# Substitutions in a nanobody against a putative DNA glycosylase

The target was a putative 3-methyladenine DNA glycosylase from Sphingobacteriaceae.

Target sequence: MLDQLEHAKLPDGFYLREDVLLIARELLGKKLCTDVDGLFSSGIIVEVEAYMGPEDRGSHAYNNKRTNRNEVMYARGGVVYMYICYGIHDMLNIVTGAEGSSHAILIRALQPADGIPIMQSRRGITDLKKLCKGPGALAKAMGLVKLHNGISLQSDKIWIEENKDVSPENVVETARVGMNFEGIYKSIPWRFYIKGNPYISKK

Starting nanobody, numbered sequentially along the chain: QLQLVESGGGLVQAGGSMRLSCAASGSISGDLMGWHRQAPGKQRELVAAIKDEEGYYDDSVKGRFTISRDNTKNTVYLQMNSLKVEDTAVYYCARLGYSPSNLKYWGQGTQVTVSS

In silico complex, binder last:
């Protein structure tokens, strides 16, 4: 039992699968880990959103948009895509699929796990439910910034570990947050969260 | 490998109705399935999707189109009512969550032509 935990880091092949919605669902319950400047912290992924490349009006890659800023989205899966939202919030995305797919999964909320005092110091708050509630909050709590853009999830700085699987009946699928446009991609159920979990960013 | 075959297209007058079918070669239970369309000279667009029994619709077809599924027959349907000339397109069934360039997750398409 304990020996199986020695290989907890999710392998590269996990991220290379073609089904971004399946990967998004399976990320729920996994443990996001960072080691920034020798300070280890972790949180359980409780809420994610899937973004499906060129046809998805909600994606940075909509209509095959490809800029120096979003180039990482087109990389071979298994890397992070970091960007700054509203000029101040770092946003953590997981790139998935084959090179060129431009699929990504936004991490929206974590349940704090290891390194809670470190996360509290980074955030300047003590309330556990607020530490990682929302994409900007969790990036700051985990010490992630735009400089980490493109880092491999096989690295010693940012990775995701096996933890508890979340069965399909305990996953809520609903509309993504902040879709300020019309059409089917506003309502399509590509936000996934753990049912009843108190650490999600929005119900 | 899942294969999808669309049928039911044809010529119809504006204001008319048509039902498209998408037969899957295997189970689609639990999958997010969708109908896309591509008009001449335009990008392929998702017009309807279904997860379990819940349908999601583009504004251009909401209230006129109804997506449904029969998991015992591994089939997805698109009921299209009050058809307009601008609904003229090739309609494609797809299992969503995969790259649009990966054609193995798409059907061959069925032509719908709406005449005035």
């Amino acid at each position: 039992m304990l020996d199986q935990l020695e290989h907890a880091k999710l392998p590269d092949g996990f991220y290379l699968r073609e089904d971004v919605l399946l990967i998004a669902r399976e990320l729920l319950g996994k443990k996001l880990c960072t080691d920034v400047d020798g300070l280890f912290s972790s949180g359980i992924i409780v809420e994610v959103e899937a973004y499906m490349g060129p046809e998805d009006r909600g994606s940075h890659a909509y209509n095959n948009k490809r800029t120096n800023r979003n180039e990482v989205m087109y990389a071979r899966g298994g890397v992070v895509y970091m960007y700054i939202c509203y000029g101040i919030h770092d946003m953590l995305n997981i790139v998935t699929g084959a090179e060129g797919s431009s699929h990504a999964i936004l991490i929206r909320a974590l349940q704090p796990a290891d390194g809670i005092p470190i996360m509290q110091s980074r955030r300047g708050i003590t309330d556990l439910k607020k530490l990682c509630k929302g994409p900007g909050a969790l990036a700051k709590a985990m010490g992630l910034v735009k400089l980490h853009n493109g880092i491999s999830l096989q690295s010693d700085k940012i990775w995701i570990e096996e933890n508890k699987d979340v069965s399909p009946e305990n996953v809520v699928e609903t509309a993504r947050v902040g879709m300020n446009f019309e059409g089917i991609y506003k309502s399509i159920p590509w936000r996934f969260y753990i049912k009843g979990n108190p650490y999600i960013s929005k119900k | 490998q899942l294969q999808l075959v669309e049928s039911g297209g044809g010529l119809v007058q504006a204001g008319g109705s048509m039902r498209l079918s998408c037969a899957a070669s295997g189970s689609i239970s639990g999958d997010l399935m969708g109908w896309h369309r591509q008009a001449p000279g335009k990008q392929r667009e998702l017009v309807a999707a279904i997860k379990d029994e819940e349908g999601y619709y583009d504004d251009s077809v909401k209230g006129r189109f109804t997506i449904s599924r029969d998991n015992t027959k591994n089939t997805v349907y698109l009921q299209m009512n009050s058809l307009k000339v601008e609904d003229t397109a090739v309609y494609y069934c797809a299992r969503l969550g995969y790259s649009p360039s990966n054609l193995k997750y798409w059907g061959q398409g069925t032509q719908v032509t709406v005449s005035s």

All structures and binding outcomes were computed predictions, untested by experiment.

## Step 1: Y105H

The call for Y105H was that predicted binding went up, and the substitution entered the parent sequence, the best design so far. In the binder's CDR3, Tyr105 had hydrogen-bonded to target Glu18 and rested against it. The smaller histidine kept only the hydrogen bond, so the contacts did not explain the gain.

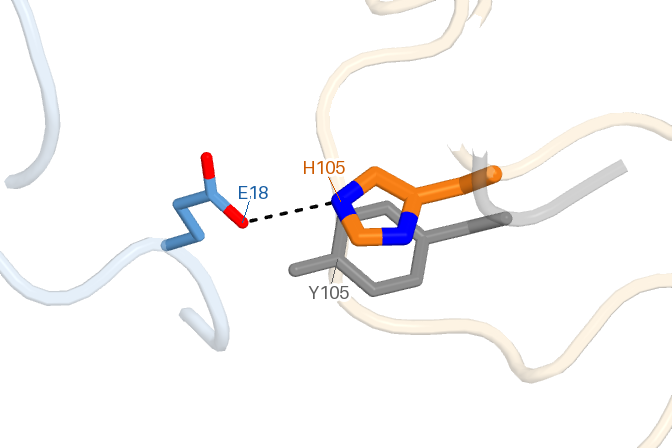
Y105H beside target Glu18, with the old side chain gray, the new one orange and the target blue. Throughout, dashed lines are the polar contacts of just the one model drawn; the description keeps to bonds found in a majority of the models.

## Step 2: D58E

The D58E variant was predicted to bind more tightly than the parent sequence and was carried forward. Asp58 in CDR2 had only grazed target Gly183 and Ile184. Glutamate lay against Ile184 and hydrogen-bonded to its backbone. Since the charge was unchanged, the benefit probably came from the reach of one extra methylene group.

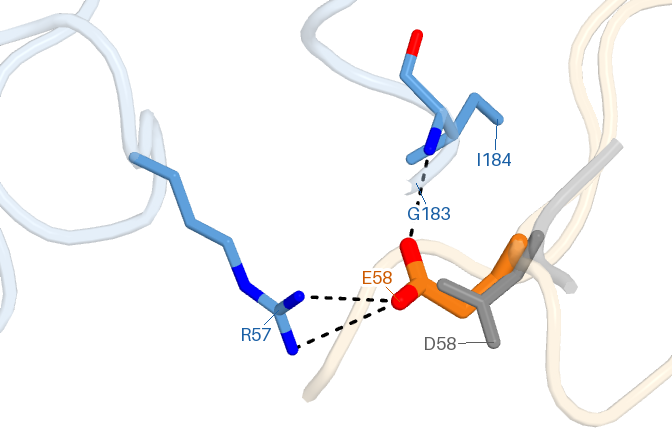
D58E with target Arg57, Gly183 and Ile184.

## Step 3: Y56N

The Y56N form had a far weaker predicted grip and was discarded. Tyr56 in CDR2 had covered target Ile184, Ser187, Ile188 and Pro189, a largely nonpolar patch running from a helix into a loop. The variant could not be placed reliably, leaving its contacts unknown. A short, polar amide was probably a poor substitute for the broad ring.

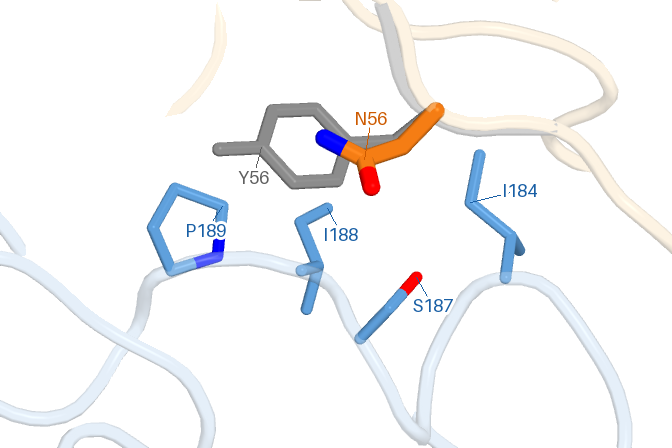
Y56N laid onto the earlier design's pose, with target Ile184, Ser187, Ile188 and Pro189.

## Step 4: Y56T

For Y56T, computed binding fell sharply, and the parent sequence stood. Again, no trustworthy binding arrangement emerged. Threonine offered a methyl group, but was presumably too short to span the target patch from Ile184 to Pro189 as tyrosine had.

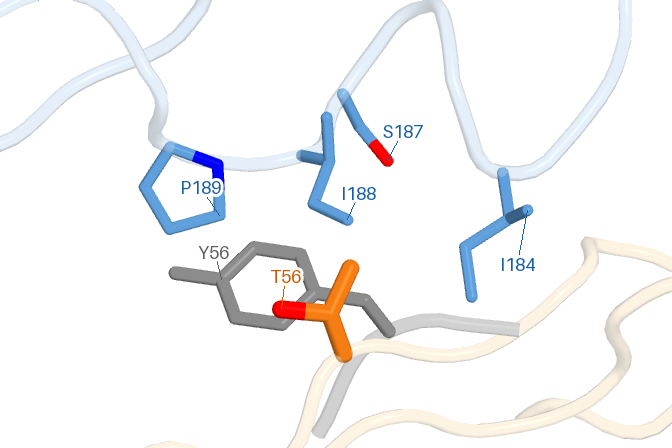
Y56T with target Ile184, Ser187, Ile188 and Pro189.

## Step 5: Y98R

The Y98R variant was expected to bind far less tightly than the parent sequence and was dropped. Tyr98 in CDR3 had leaned on target Glu18 and Asp19. Arginine stayed against Asp19 and formed a salt bridge with Glu18, but binder Lys104 lost its own bridge to that residue. A positive charge looked suited to this acidic loop, yet it may simply have competed for an occupied partner.

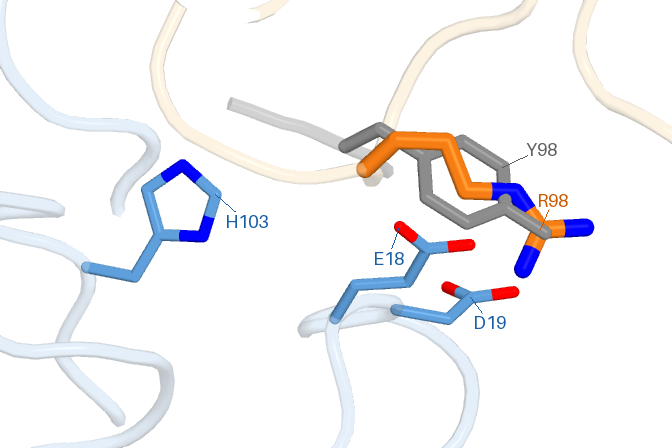
Y98R with target Glu18, Asp19 and His103.

## Step 6: Y56W

The Y56W form gripped the target less tightly in the prediction, so tyrosine stayed. Tryptophan touched the same target residues and added a hydrogen bond to the backbone of Ser187. However, binder Glu58 no longer lay against target Ile184, suggesting that the larger ring was accommodated at a neighbor's expense.

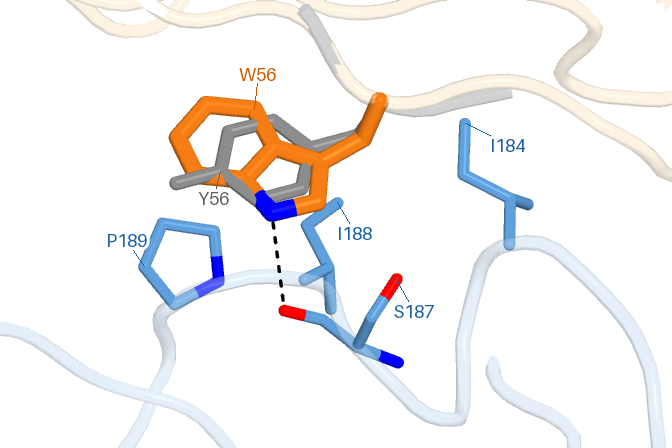
Y56W with target Ile184, Ser187, Ile188 and Pro189.

## Step 7: K104D

The call for K104D was a large drop in predicted binding, and lysine was retained. Lys104 in CDR3 had formed a salt bridge with target Glu18. Aspartate found no lasting contact, and the binder shifted on the target. Reversing the charge likely replaced attraction to the acidic loop with repulsion.

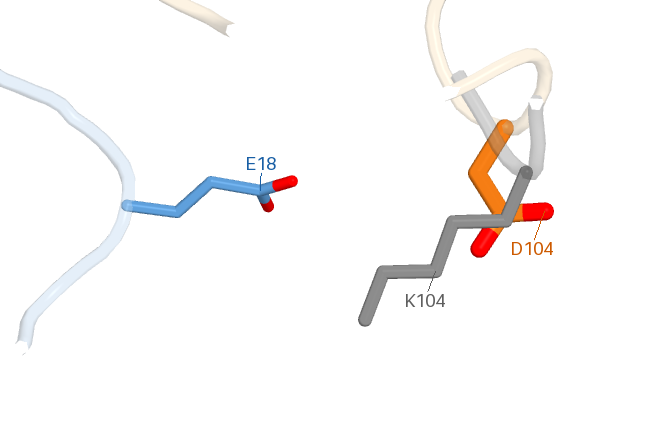
K104D with target Glu18.

## Step 8: Y57R

The Y57R variant was modelled as binding much more weakly than the parent sequence and was set aside. Tyr57 in CDR2 had lightly brushed target Gly183 and Ile184, and arginine brushed only Ile184. Elsewhere, the hydrogen bond between binder framework His36 and target Glu55 disappeared. The small local change hardly explained the penalty, so the tyrosine may have supported the binder's shape or orientation.

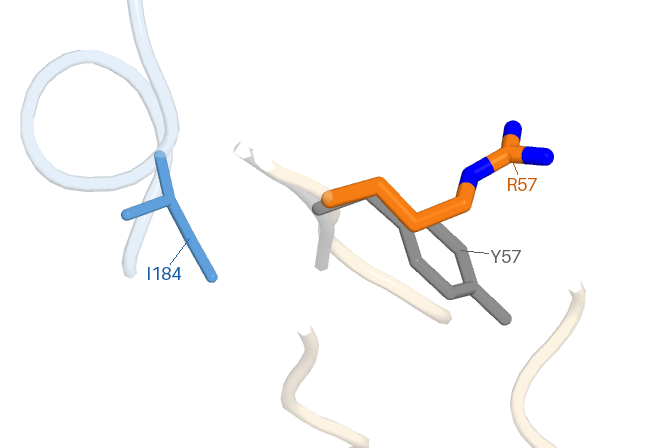
Y57R with target Ile184.

## Step 9: Y98F

The Y98F form was predicted to grip about as tightly as the parent sequence, which stayed unchanged. Phenylalanine sat against target Glu18 and Asp19, as tyrosine had. Because only the hydroxyl was removed, the ring appeared to be the useful part of this side chain.

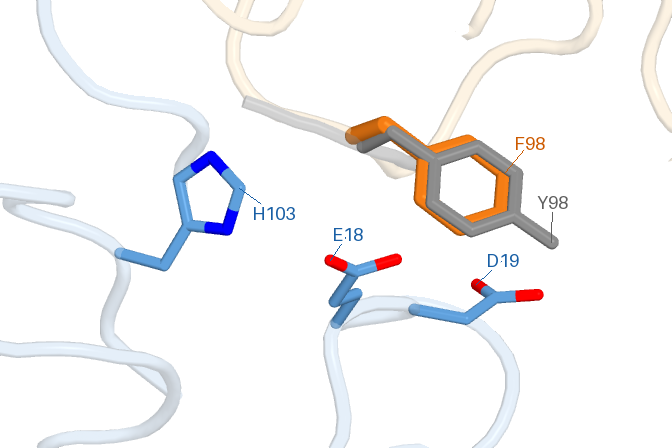
Y98F with target Glu18, Asp19 and His103.

## Step 10: L96H

With L96H, predicted binding went down steeply, and the substitution was rejected. Leu96 in CDR3 had made glancing contact with target Asp19, Leu21, Ile188 and Trp190. Histidine pressed against Trp190, but hydrogen bonds were lost between binder His36 and target Glu55 and between the backbones of binder Gly97 and target Val20. A polar ring in these mostly nonpolar surroundings may have displaced other parts of the interface.

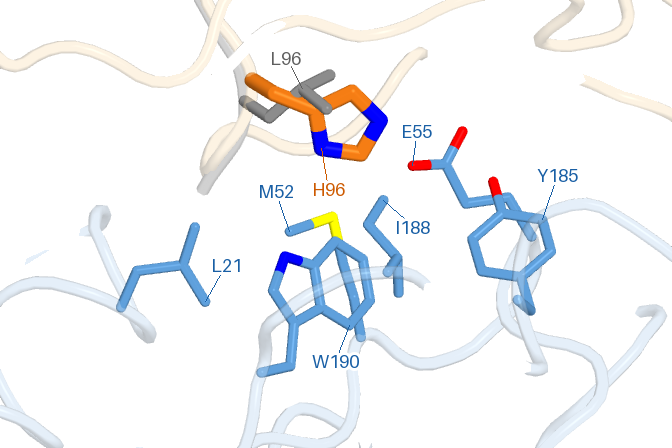
L96H with target Leu21, Met52, Glu55, Tyr185, Ile188 and Trp190.

## Step 11: Y98G

The Y98G variant was computed to bind less tightly than the parent sequence and was not kept. Where tyrosine had rested on target Glu18 and Asp19, glycine merely skimmed Asp19. Target Glu18 also lost its salt bridge to binder Lys104 and its hydrogen bond to binder His105. The ring may therefore have helped organize CDR3 around Glu18, which flexible glycine could not do.

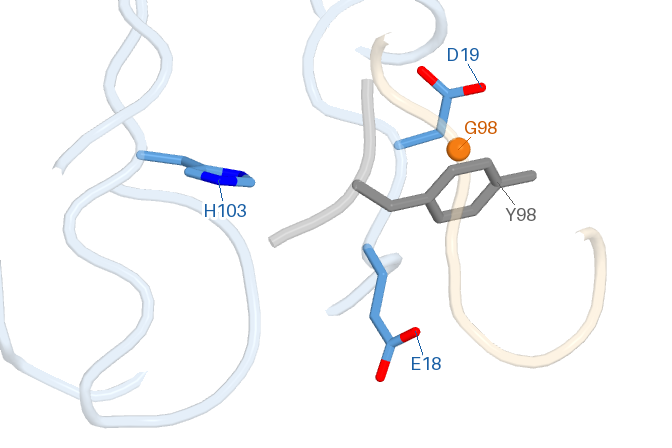
Y98G with target Glu18, Asp19 and His103.

## Step 12: L32M

The L32M form had a tighter predicted grip and became the parent sequence. Leu32 in CDR1 had nestled against target Ile188 and Trp190. Methionine preserved those contacts and also reached Pro189. Its longer, unbranched side chain probably followed this hydrophobic loop more closely.

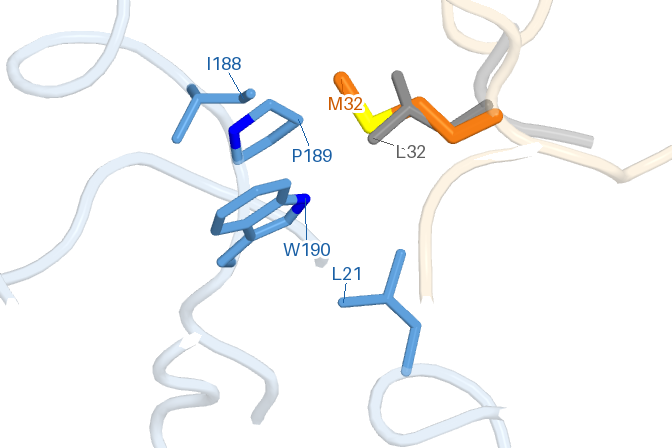
L32M with target Leu21, Ile188, Pro189 and Trp190.

## Step 13: E53G

For E53G, predicted binding was essentially flat, and the parent sequence kept Glu53. Neither glutamate nor glycine at this CDR2 position held a persistent contact with the target, which likely explained why removing the side chain mattered little.

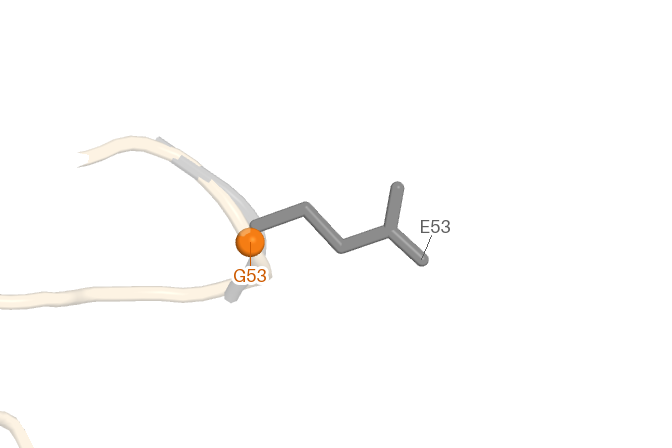
E53G, with no target residue near enough to be drawn.

## Step 14: E54K

The E54K variant was expected to bind about as tightly as the parent sequence and was not adopted. Position 54 in CDR2 had no stable target partner before or after. Unlike at binder Lys104, reversing the charge here broke no salt bridge to the target.

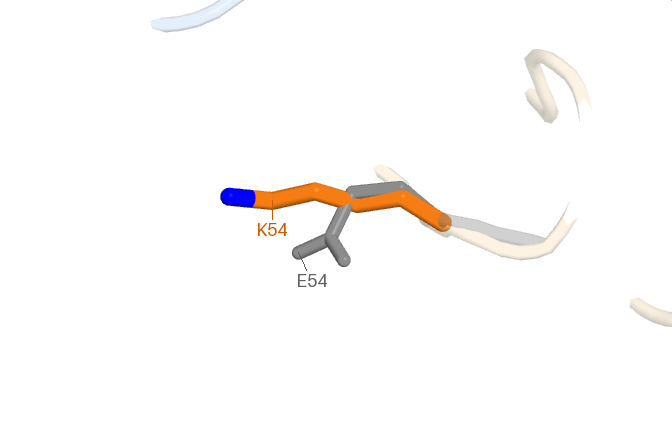
E54K, with no target residue close enough to show.

## Step 15: H105Y

The H105Y form gripped about as tightly in the prediction, so histidine remained. The restored tyrosine kept the hydrogen bond to target Glu18 and again rested against it, while binder Asn102 lost its hydrogen bond to Glu18. These changes may have offset each other. Histidine's advantage in step 1 was not evident with Glu58 and Met32 present, so it may have depended on the surrounding sequence.

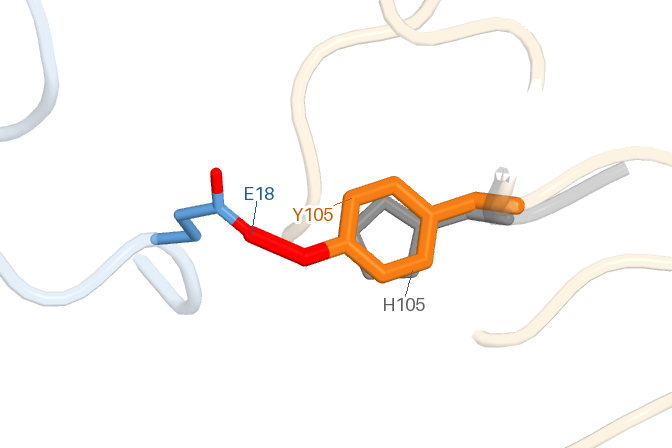
H105Y with target Glu18.

## Step 16: Y56I

The call for Y56I was that predicted binding went down, and tyrosine was retained. Isoleucine kept contact with target Ile184 and Ile188 but gave up Ser187 and Pro189. Hydrophobicity apparently secured part of the patch, while covering all of it took a ring.

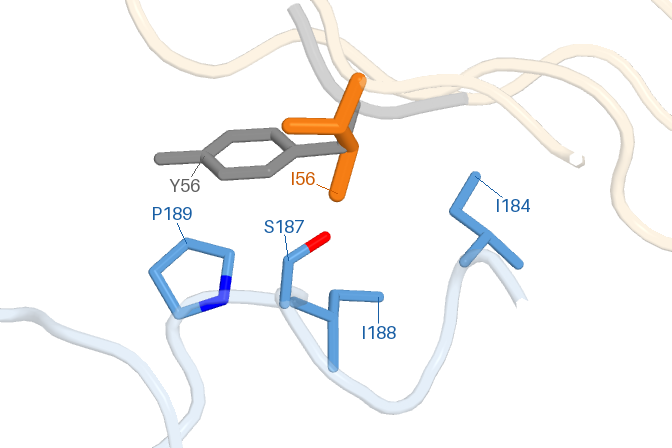
Y56I with target Ile184, Ser187, Ile188 and Pro189.

## The final design: L32M+D58E+Y105H

The best design was L32M+D58E+Y105H. Its predicted binding was far better than that of the starting nanobody, and its interface was modelled with confidence.

Final sequence: QLQLVESGGGLVQAGGSMRLSCAASGSISGDMMGWHRQAPGKQRELVAAIKDEEGYYEDSVKGRFTISRDNTKNTVYLQMNSLKVEDTAVYYCARLGYSPSNLKHWGQGTQVTVSS

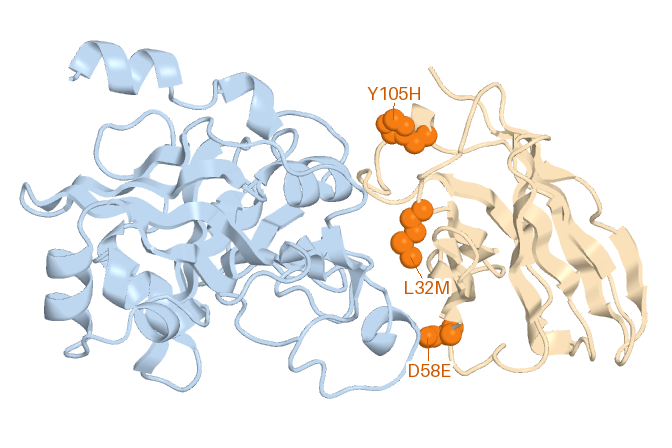
The whole final complex, with the target pale blue, the binder pale orange and the side chains of L32M+D58E+Y105H as orange spheres.

## What this target wanted from a binder

On the target's largely hydrophobic stretch from Ile184 to Trp190, the predictions favored closely fitted binder side chains: flexible methionine at 32, tyrosine at 56 and a glutamate at 58 long enough to reach the backbone. Binder Leu46 and Leu96 added nonpolar contact.

At target Glu18 and Asp19, they favored an aromatic ring at binder position 98, positively charged lysine at 104 and a hydrogen-bonding histidine or tyrosine at 105. The best design also preserved the hydrogen bonds from binder His36 to target Glu55 and from binder Gly97 to target Val20.

The predictions tolerated the substitutions tried at binder positions 53 and 54. They disfavored smaller or bulkier residues at 56, arginine at 57 or 98, glycine at 98, histidine at 96 and aspartate at 104. A new contact brought no predicted gain when it cost an established one elsewhere.